Interviewer: The target is a HEAT repeat domain-containing protein from an unclassified Streptomyces.

Target sequence: MTSHIKRLVQQLDGEAGESYDARAELIWIGADTIPAVIDGLPSLGGFGQLTAIKVFEEVGDPRCGPALIGLLDSDNPTVREWAAIALASLEIDGAVEPVRHAYRACLERATPPDWSEPEGIRWALTELGARIPVVPPLTTRLRAYEPPLRTTPLAGPQPTSPRSSTTWPTTPR

Starting minibinder: MSEEERAIDAIKIIALYFELKGDYDEEIFDILDEGIDYVKDGEPISDVVVWLLEKSRNNPRFYRKVQSQLGPFL

In silico complex, binder last:
């Protein structure tokens, strides 16, 4: 069980189909997986960490709370956003102040804006019943950035490359 | 992680983001899958990012997500 679960956690960073299958199996096994998923987070890239957040949210074991709070400090804005969303969805005790801090930090970053991160964290604060920090309007800050586009198009897909079906979920909710 | 691995990681994050939002626009996933194929085929990462920006330009949420996750590679 332990080595099988550790292998599944490593597979969260794999190809999309492998990761989807590993996520589904970890969720199916349930709460027994949570310590291993927590322990595996430092070894995962952003995609694997985001997939792990989905495992935490679906399993619903509050032992993931400290790990989710730690993910609010991720270098990746989508991981930060979904960590906050999961904290709110799971009603994690003590999440309000860490999520409020993450919202403030999100709005103060000098890096190019990610439109969804501040919206997602604001949603999380609202769901937790927290006051939203008073900050400049998001649209004013987000409009300031537009990177230049290159005009050199790639060739179309190579004729001899097999197009593997990706196992992205396409099922309606 | 190599630069190729980081780019693929970022593309996979975009795909998972749309799954988590419940947005199952098949065109988005087809475009992202092609982007991963271009990276695996050895195309310059910045050219793949420009291509992804062009393919996403008529979908504001998709375009912004490409900018945020892949803009650092330009």
């Amino acid at each position: 069980m332990t080595s099988h679960i550790k292998r599944l956690v490593q597979q969260l960073d794999g190809e999309a189909g492998e990761s989807y299958d590993a996520r589904a199996e970890l969720i199916w096994i349930g709460a027994d997986t949570i310590p291993a998923v927590i322990d595996g987070l430092p070894s995962l890239g952003g995609f694997g960490q985001l997939t792990a957040i989905k495992v935490f949210e679906e399993v619903g074991d509050p032992r993931c709370g400290p790990a989710l709070i730690g993910l609010l400090d991720s270098d990746n804005p989508t991981v930060r956003e979904w960590a906050a969303i999961a904290l709110a969805s799971l009603e994690i005790d003590g999440a309000v102040e860490p999520v409020r801090h993450a919202y403030r930090a999100c709005l103060e970053r000098a890096t190019p804006p990610d439109w969804s991160e501040p919206e997602g964290i604001r949603w999380a604060l609202t769901e937790l019943g927290a006051r939203i920090p008073v900050v400049p309007p998001l649209t004013t800050r987000l409009r300031a950035y537009e990177p230049p586009l290159r005009t050199t198009p790639l060739a179309g897909p190579q004729p001899t490359s097999p197009r593997s079906s990706t196992t992205w979920p396409t099922t309606p909710r | 992680m190599s630069e190729e691995e980081r780019a693929i990681d970022a593309i996979k994050i975009i795909a998972l983001y749309f799954e988590l939002k419940g947005d199952y626009d098949e065109e988005i996933f087809d475009i992202l899958d092609e982007g991963i194929d271009y990276v695996k085929d050895g195309e310059p990462i910045s050219d793949v990012v420009v291509w992804l920006l062009e393919k996403s330009r008529n979908n504001p949420r998709f375009y912004r997500k490409v900018q945020s996750q892949l803009g650092p590679f330009l």

Designer: All structures and binding outcomes here are computed predictions, not measurements.

Interviewer: The first design changes the binder's alanine 15 to proline and glutamate 19 to lysine. Ala15 rests against the target's Trp168, while Glu19 pairs with Arg23 and touches Pro169. What happens?

Designer: The pair is predicted to be strongly deleterious, and no reliable binding arrangement emerges. Proline could disrupt the first helix, and lysine could repel Arg23.

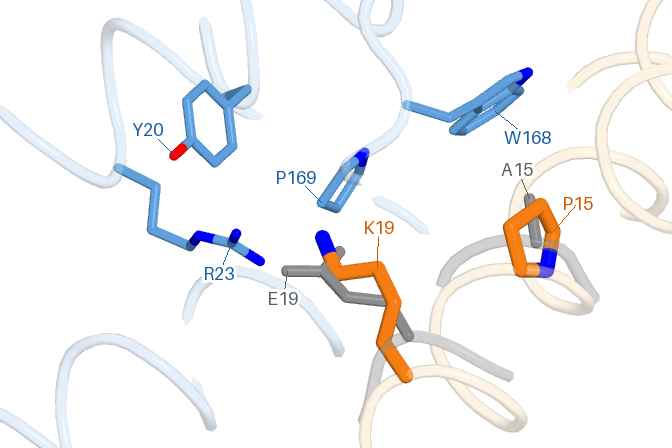
Alanine 15 to proline and glutamate 19 to lysine, overlaid on the earlier pose near target Arg23 and Trp168, with old side chains gray, new ones orange and target residues blue. In every panel, a dashed line is a polar contact in that particular model; some don't hold up in repeat predictions, and the text doesn't count them.

Interviewer: What about isoleucine 13 to valine? Ile13 sits against the target's Gly46, Phe47 and Thr78.

Designer: This is computed to be favorable and becomes the baseline. Valine keeps those contacts, and the binder's Asp9 now also touches target Gly45. The smaller side chain may let the helix settle closer.

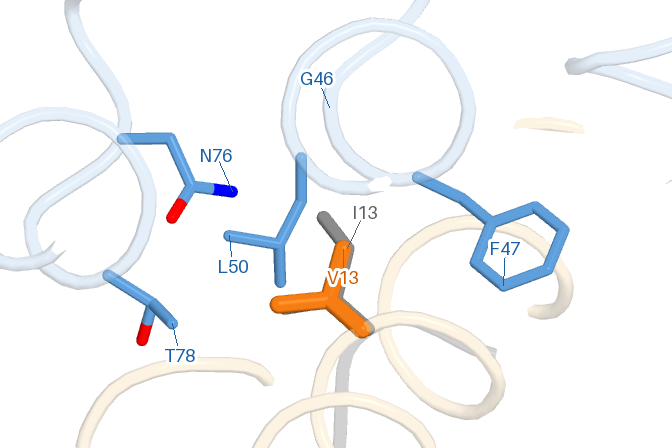
Isoleucine 13 to valine, beside target Gly46, Phe47 and Thr78.

Interviewer: And aspartate 9 to histidine? Asp9 hydrogen-bonds to the target backbone at Gly46 and Phe47, but lies near the similarly charged Asp13.

Designer: It is predicted to be strongly deleterious, leaving the binder's placement uncertain. Those backbone bonds probably matter more than the repulsion, and a bulky ring may be unable to reproduce them.

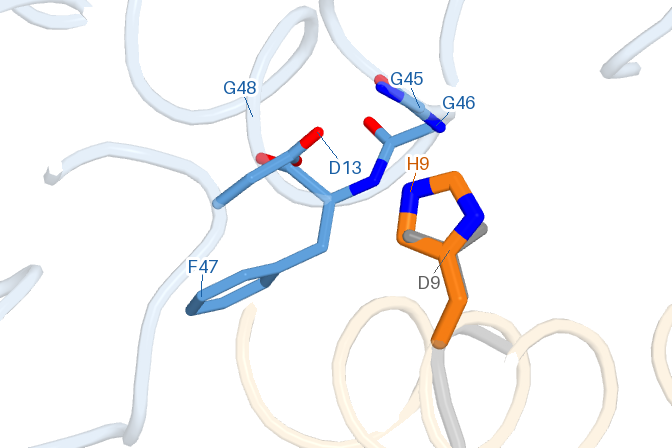
Aspartate 9 to histidine, overlaid on the earlier pose near target Asp13, Gly46 and Phe47.

Interviewer: Next are leucine 16 to histidine and lysine 40 to histidine. Leu16 contacts the target's Phe47, Leu50 and Thr51, and Lys40 forms a salt bridge with its Glu15.

Designer: Together they are computed to be very unfavorable. His16 hydrogen-bonds to target Tyr20, but the salt bridge disappears and the binder's Leu20 leaves target Leu50 and Lys54. Crowding, lost charge pairing or both could be responsible.

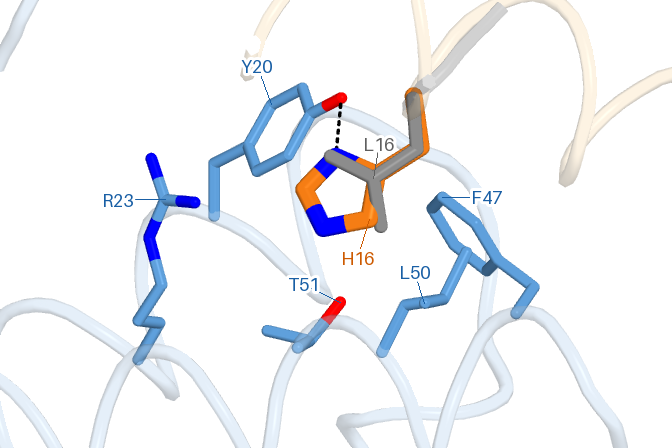
Leucine 16 to histidine, among target Tyr20, Phe47 and Leu50.

Interviewer: How about alanine 15 to glycine, against target Trp168, with glutamate 26 to proline, which has no lasting contact?

Designer: The predicted effect is neutral, so the baseline stays. Gly15 only grazes Trp168 and Pro26 makes no steady contact, suggesting that alanine's methyl group contributes little.

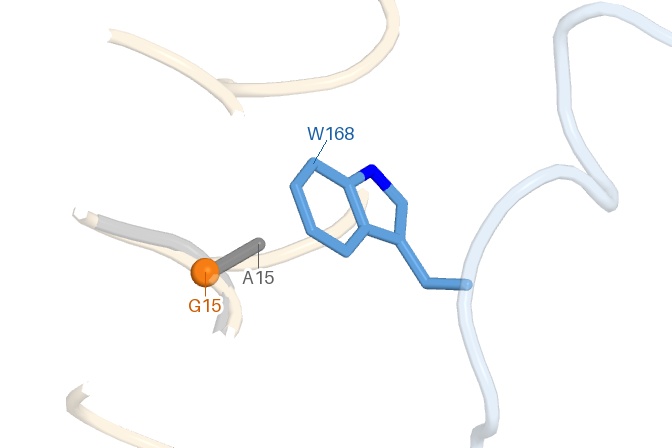
Alanine 15 to glycine, beside target Trp168.

Interviewer: Now tyrosine 24 to glutamine and glutamate 54 to glutamine. Tyr24, in a loop, lies along target Pro169 through Pro172, and Glu54 touches Thr151.

Designer: That is predicted to be highly deleterious. Both glutamines merely brush the target. Losing a flat ring against a proline-rich stretch is a plausible cause, though the substitutions cannot be separated.

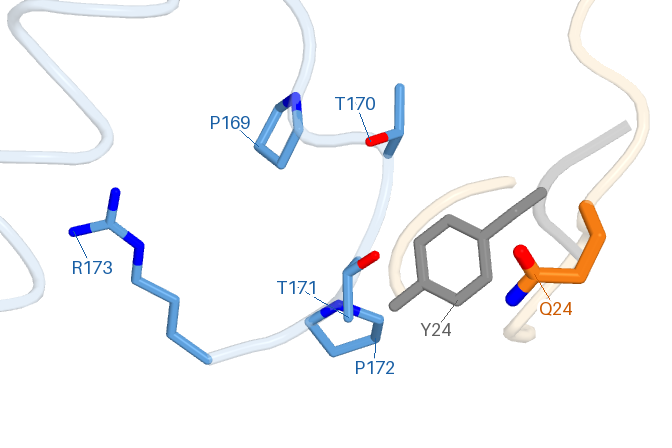
Tyrosine 24 to glutamine, alongside target Pro169 through Arg173.

Interviewer: And glycine 22 to glutamine, at a loop position with no stable target contact?

Designer: It is computed to be unfavorable. Glutamine gains no contact, so the interface offers no explanation. The loop may need glycine's backbone freedom.

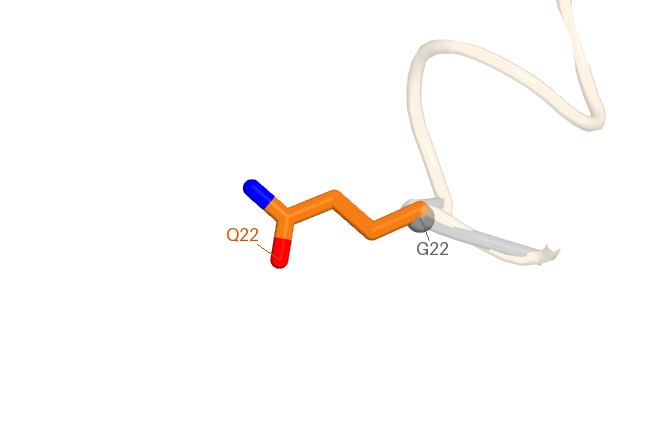
Glycine 22 to glutamine, with no target residue close enough to draw.

Interviewer: Phe29 in the second helix leans on target Trp168. What does phenylalanine 29 to tyrosine do?

Designer: It is predicted to be neutral. Tyrosine keeps that packing and adds a backbone hydrogen bond with Trp168. However, the binder shifts and its Tyr24 loses target Thr170 and Thr171, perhaps cancelling the gain.

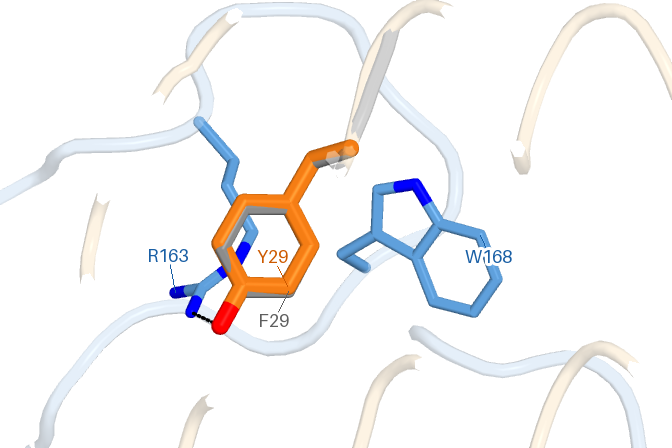
Phenylalanine 29 to tyrosine near target Arg163 and Trp168, with the old binder overlaid on the new pose.

Interviewer: Suppose phenylalanine 29 to tyrosine, at that Trp168 contact, comes with glutamate 26 to proline?

Designer: Again the prediction is neutral. Tyr29 stays on Trp168, while the binder's Lys65 and Ser68 lose their bonds to target Asp114. Either ring seems acceptable.

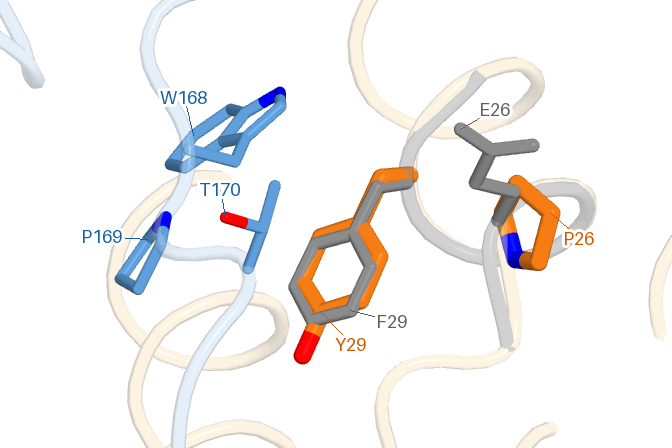
Phenylalanine 29 to tyrosine and glutamate 26 to proline, near target Trp168 and Thr170.

Interviewer: Then aspartate 41 to lysine and aspartate 47 to glutamate. Asp41 touches target Pro157 and bonds to the Gln158 backbone, while Asp47 hardly reaches Leu154.

Designer: These are predicted to be neutral too. Lys41 just brushes target Thr160, and Glu47 remains marginal, so Asp41's hydrogen bond appears dispensable.

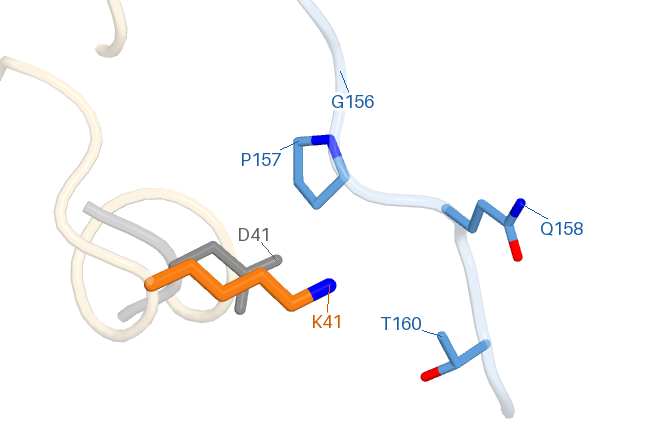
Aspartate 41 to lysine, near target Pro157, Gln158 and Thr160.

Interviewer: What of aspartate 23 to leucine, in the loop and without a steady target partner?

Designer: The computed result is unfavorable. Leucine finds no partner either, and the binder's Tyr38 loses target Gly156. The contacts explain little, but aspartate may suit an exposed turn better.

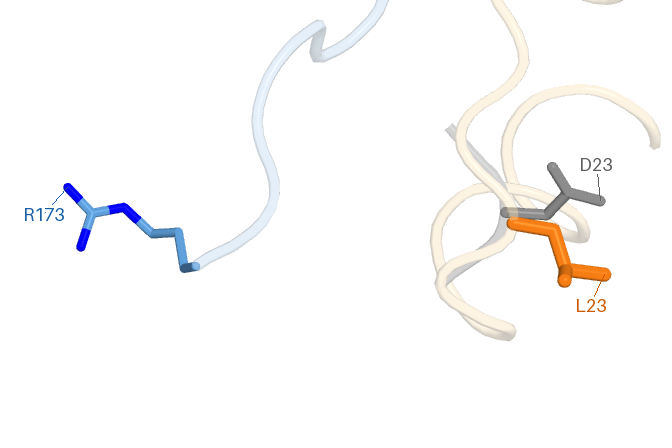
Aspartate 23 to leucine, near target Arg173.

Interviewer: And glutamate 19 to aspartate, where Glu19 meets target Arg23 and Pro169?

Designer: It is predicted to be deleterious. Asp19 still touches Pro169 but loses the salt bridge. The charge is unchanged, so the shorter side chain probably cannot reach Arg23.

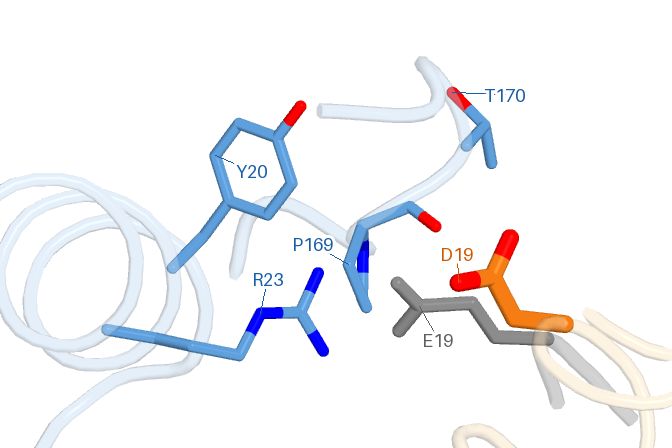
Glutamate 19 to aspartate, near target Arg23 and Pro169.

Interviewer: Consider leucine 16 to phenylalanine with glutamate 34 to proline. Leu16 meets target Phe47, Leu50 and Thr51, and Glu34 meets Pro157.

Designer: This design is computed to be unfavorable. Phe16 adds target Arg23 to its contacts, but the binder's Leu20 loses Leu50 and Lys54, as with histidine. A ring may prop the surfaces apart, although Pro34, still touching Pro157, could also strain its helix.

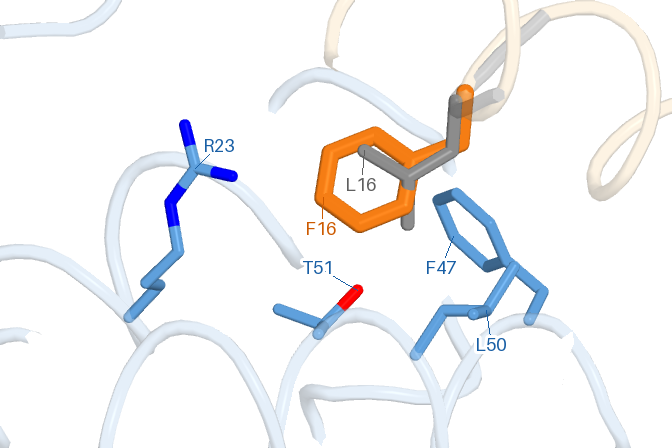
Leucine 16 to phenylalanine, among target Arg23, Phe47, Leu50 and Thr51.

Interviewer: In the fourth helix, Tyr63 rests on target Pro147. How does tyrosine 63 to methionine fare?

Designer: It is predicted to be deleterious. Methionine holds no steady contact, probably because a flexible chain cannot replace an aromatic face against proline.

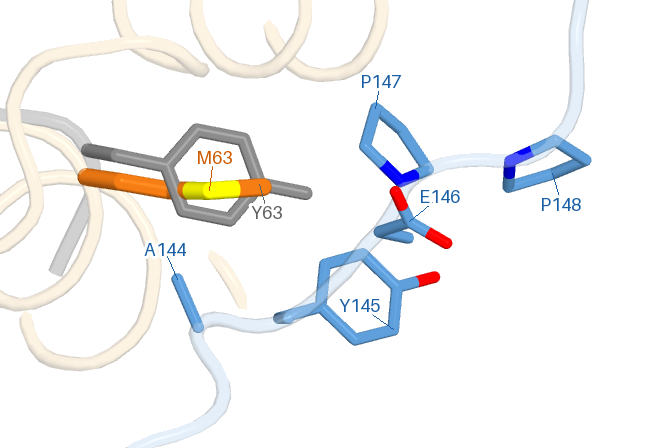
Tyrosine 63 to methionine, near target Tyr145 and Pro147.

Interviewer: What about glutamate 19 to aspartate, at the Arg23 salt bridge, plus serine 68 to valine? Ser68 hydrogen-bonds to target Asp114.

Designer: The combination is computed to be unfavorable. Val68 touches target Pro77 and Asp114 without a hydrogen bond, and the bridge is lost again. Asp19 alone is already predicted to be deleterious, so valine's share is unclear.

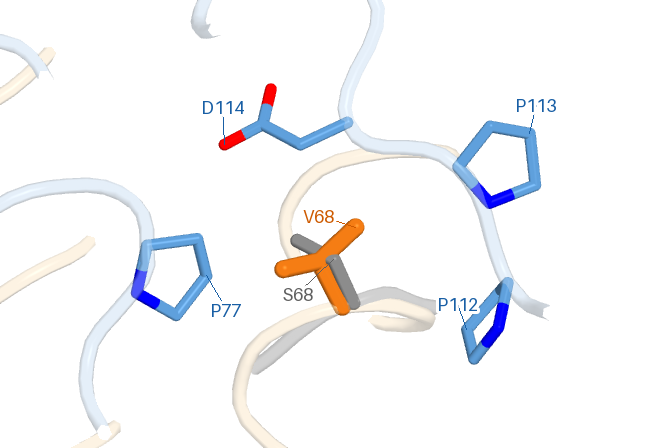
Serine 68 to valine, near target Pro77 and Asp114.

Interviewer: And glutamate 34 to alanine with serine 68 to aspartate, at the contacts with target Pro157 and Asp114?

Designer: Their predicted effect is neutral. Ala34 loses contact, and Asp68 lies against target Pro77 and Trp115. The binder's Arg64 replaces Lys65 as Asp114's salt-bridge partner, which may compensate.

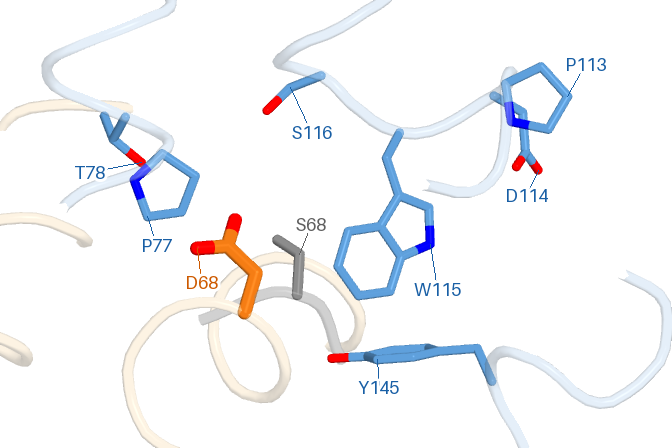
Serine 68 to aspartate, near target Pro77, Asp114 and Trp115.

Interviewer: Now lysine 40 to leucine and aspartate 41 to asparagine. Lys40 pairs with target Glu15, and Asp41 contacts Pro157 and Gln158.

Designer: This is predicted to be severely deleterious. Neither new residue holds the target, the binder shifts, and its first helix loses some packing. Since position 41 tolerates lysine in another design, the missing Glu15 bridge is the likelier cause.

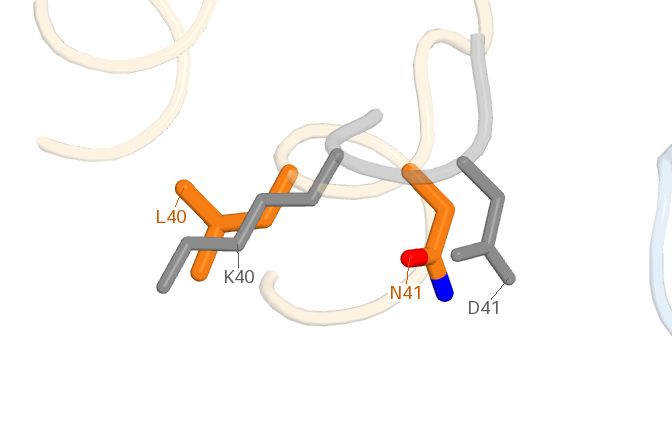
Lysine 40 to leucine and aspartate 41 to asparagine, with the old binder overlaid on the new pose and no target residue close enough to draw.

Interviewer: How about leucine 16 to alanine and arginine 64 to glutamine? Leu16 contacts target Phe47, Leu50 and Thr51, while Arg64 lies on Trp115.

Designer: The pair is predicted to be beneficial and becomes the baseline. Ala16 retains Phe47 and Leu50, and the binder's Val13 also reaches Leu50. Gln64 keeps Trp115 and hydrogen-bonds to target Asp114 and the Pro113 backbone. Reduced crowding, the new bonds or both may explain it.

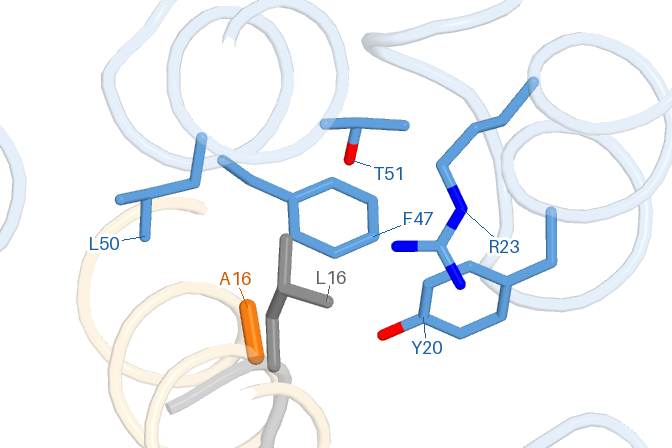
Leucine 16 to alanine, beside target Phe47 and Leu50.

Interviewer: Which design is best overall?

Designer: That one, carrying isoleucine 13 to valine, leucine 16 to alanine and arginine 64 to glutamine. It is computed to be favorable relative to the start, with a confidently predicted interface.

Final sequence: MSEEERAIDAIKVIAAYFELKGDYDEEIFDILDEGIDYVKDGEPISDVVVWLLEKSRNNPRFYQKVQSQLGPFL

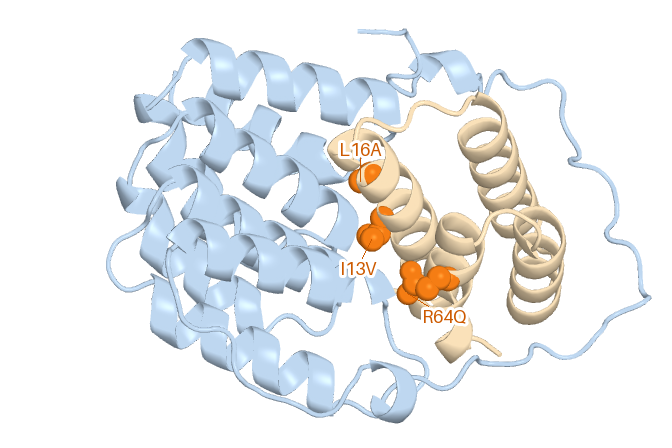
The final complex, with the target pale blue, the binder pale orange and the substituted side chains as orange spheres.

Interviewer: What does this target want from a binder?

Designer: The predictions favor compact nonpolar side chains at binder positions 13 and 16, against target Phe47 and Leu50, with Leu20 packed alongside. They favor Asp9 for the target's backbone, Glu19 for its Arg23 and probably Lys40 for its Glu15. Aromatic rings suit positions 24, 29 and 63, facing target prolines or Trp168, and polar Gln64 and Lys65 suit the region around target Asp114.

They disfavor histidine at 9, shortening Glu19, and replacing Gly22 with glutamine or Asp23 with leucine. Rings at 16 and prolines at 15 or 34 also look worth avoiding, though that evidence comes only from paired substitutions.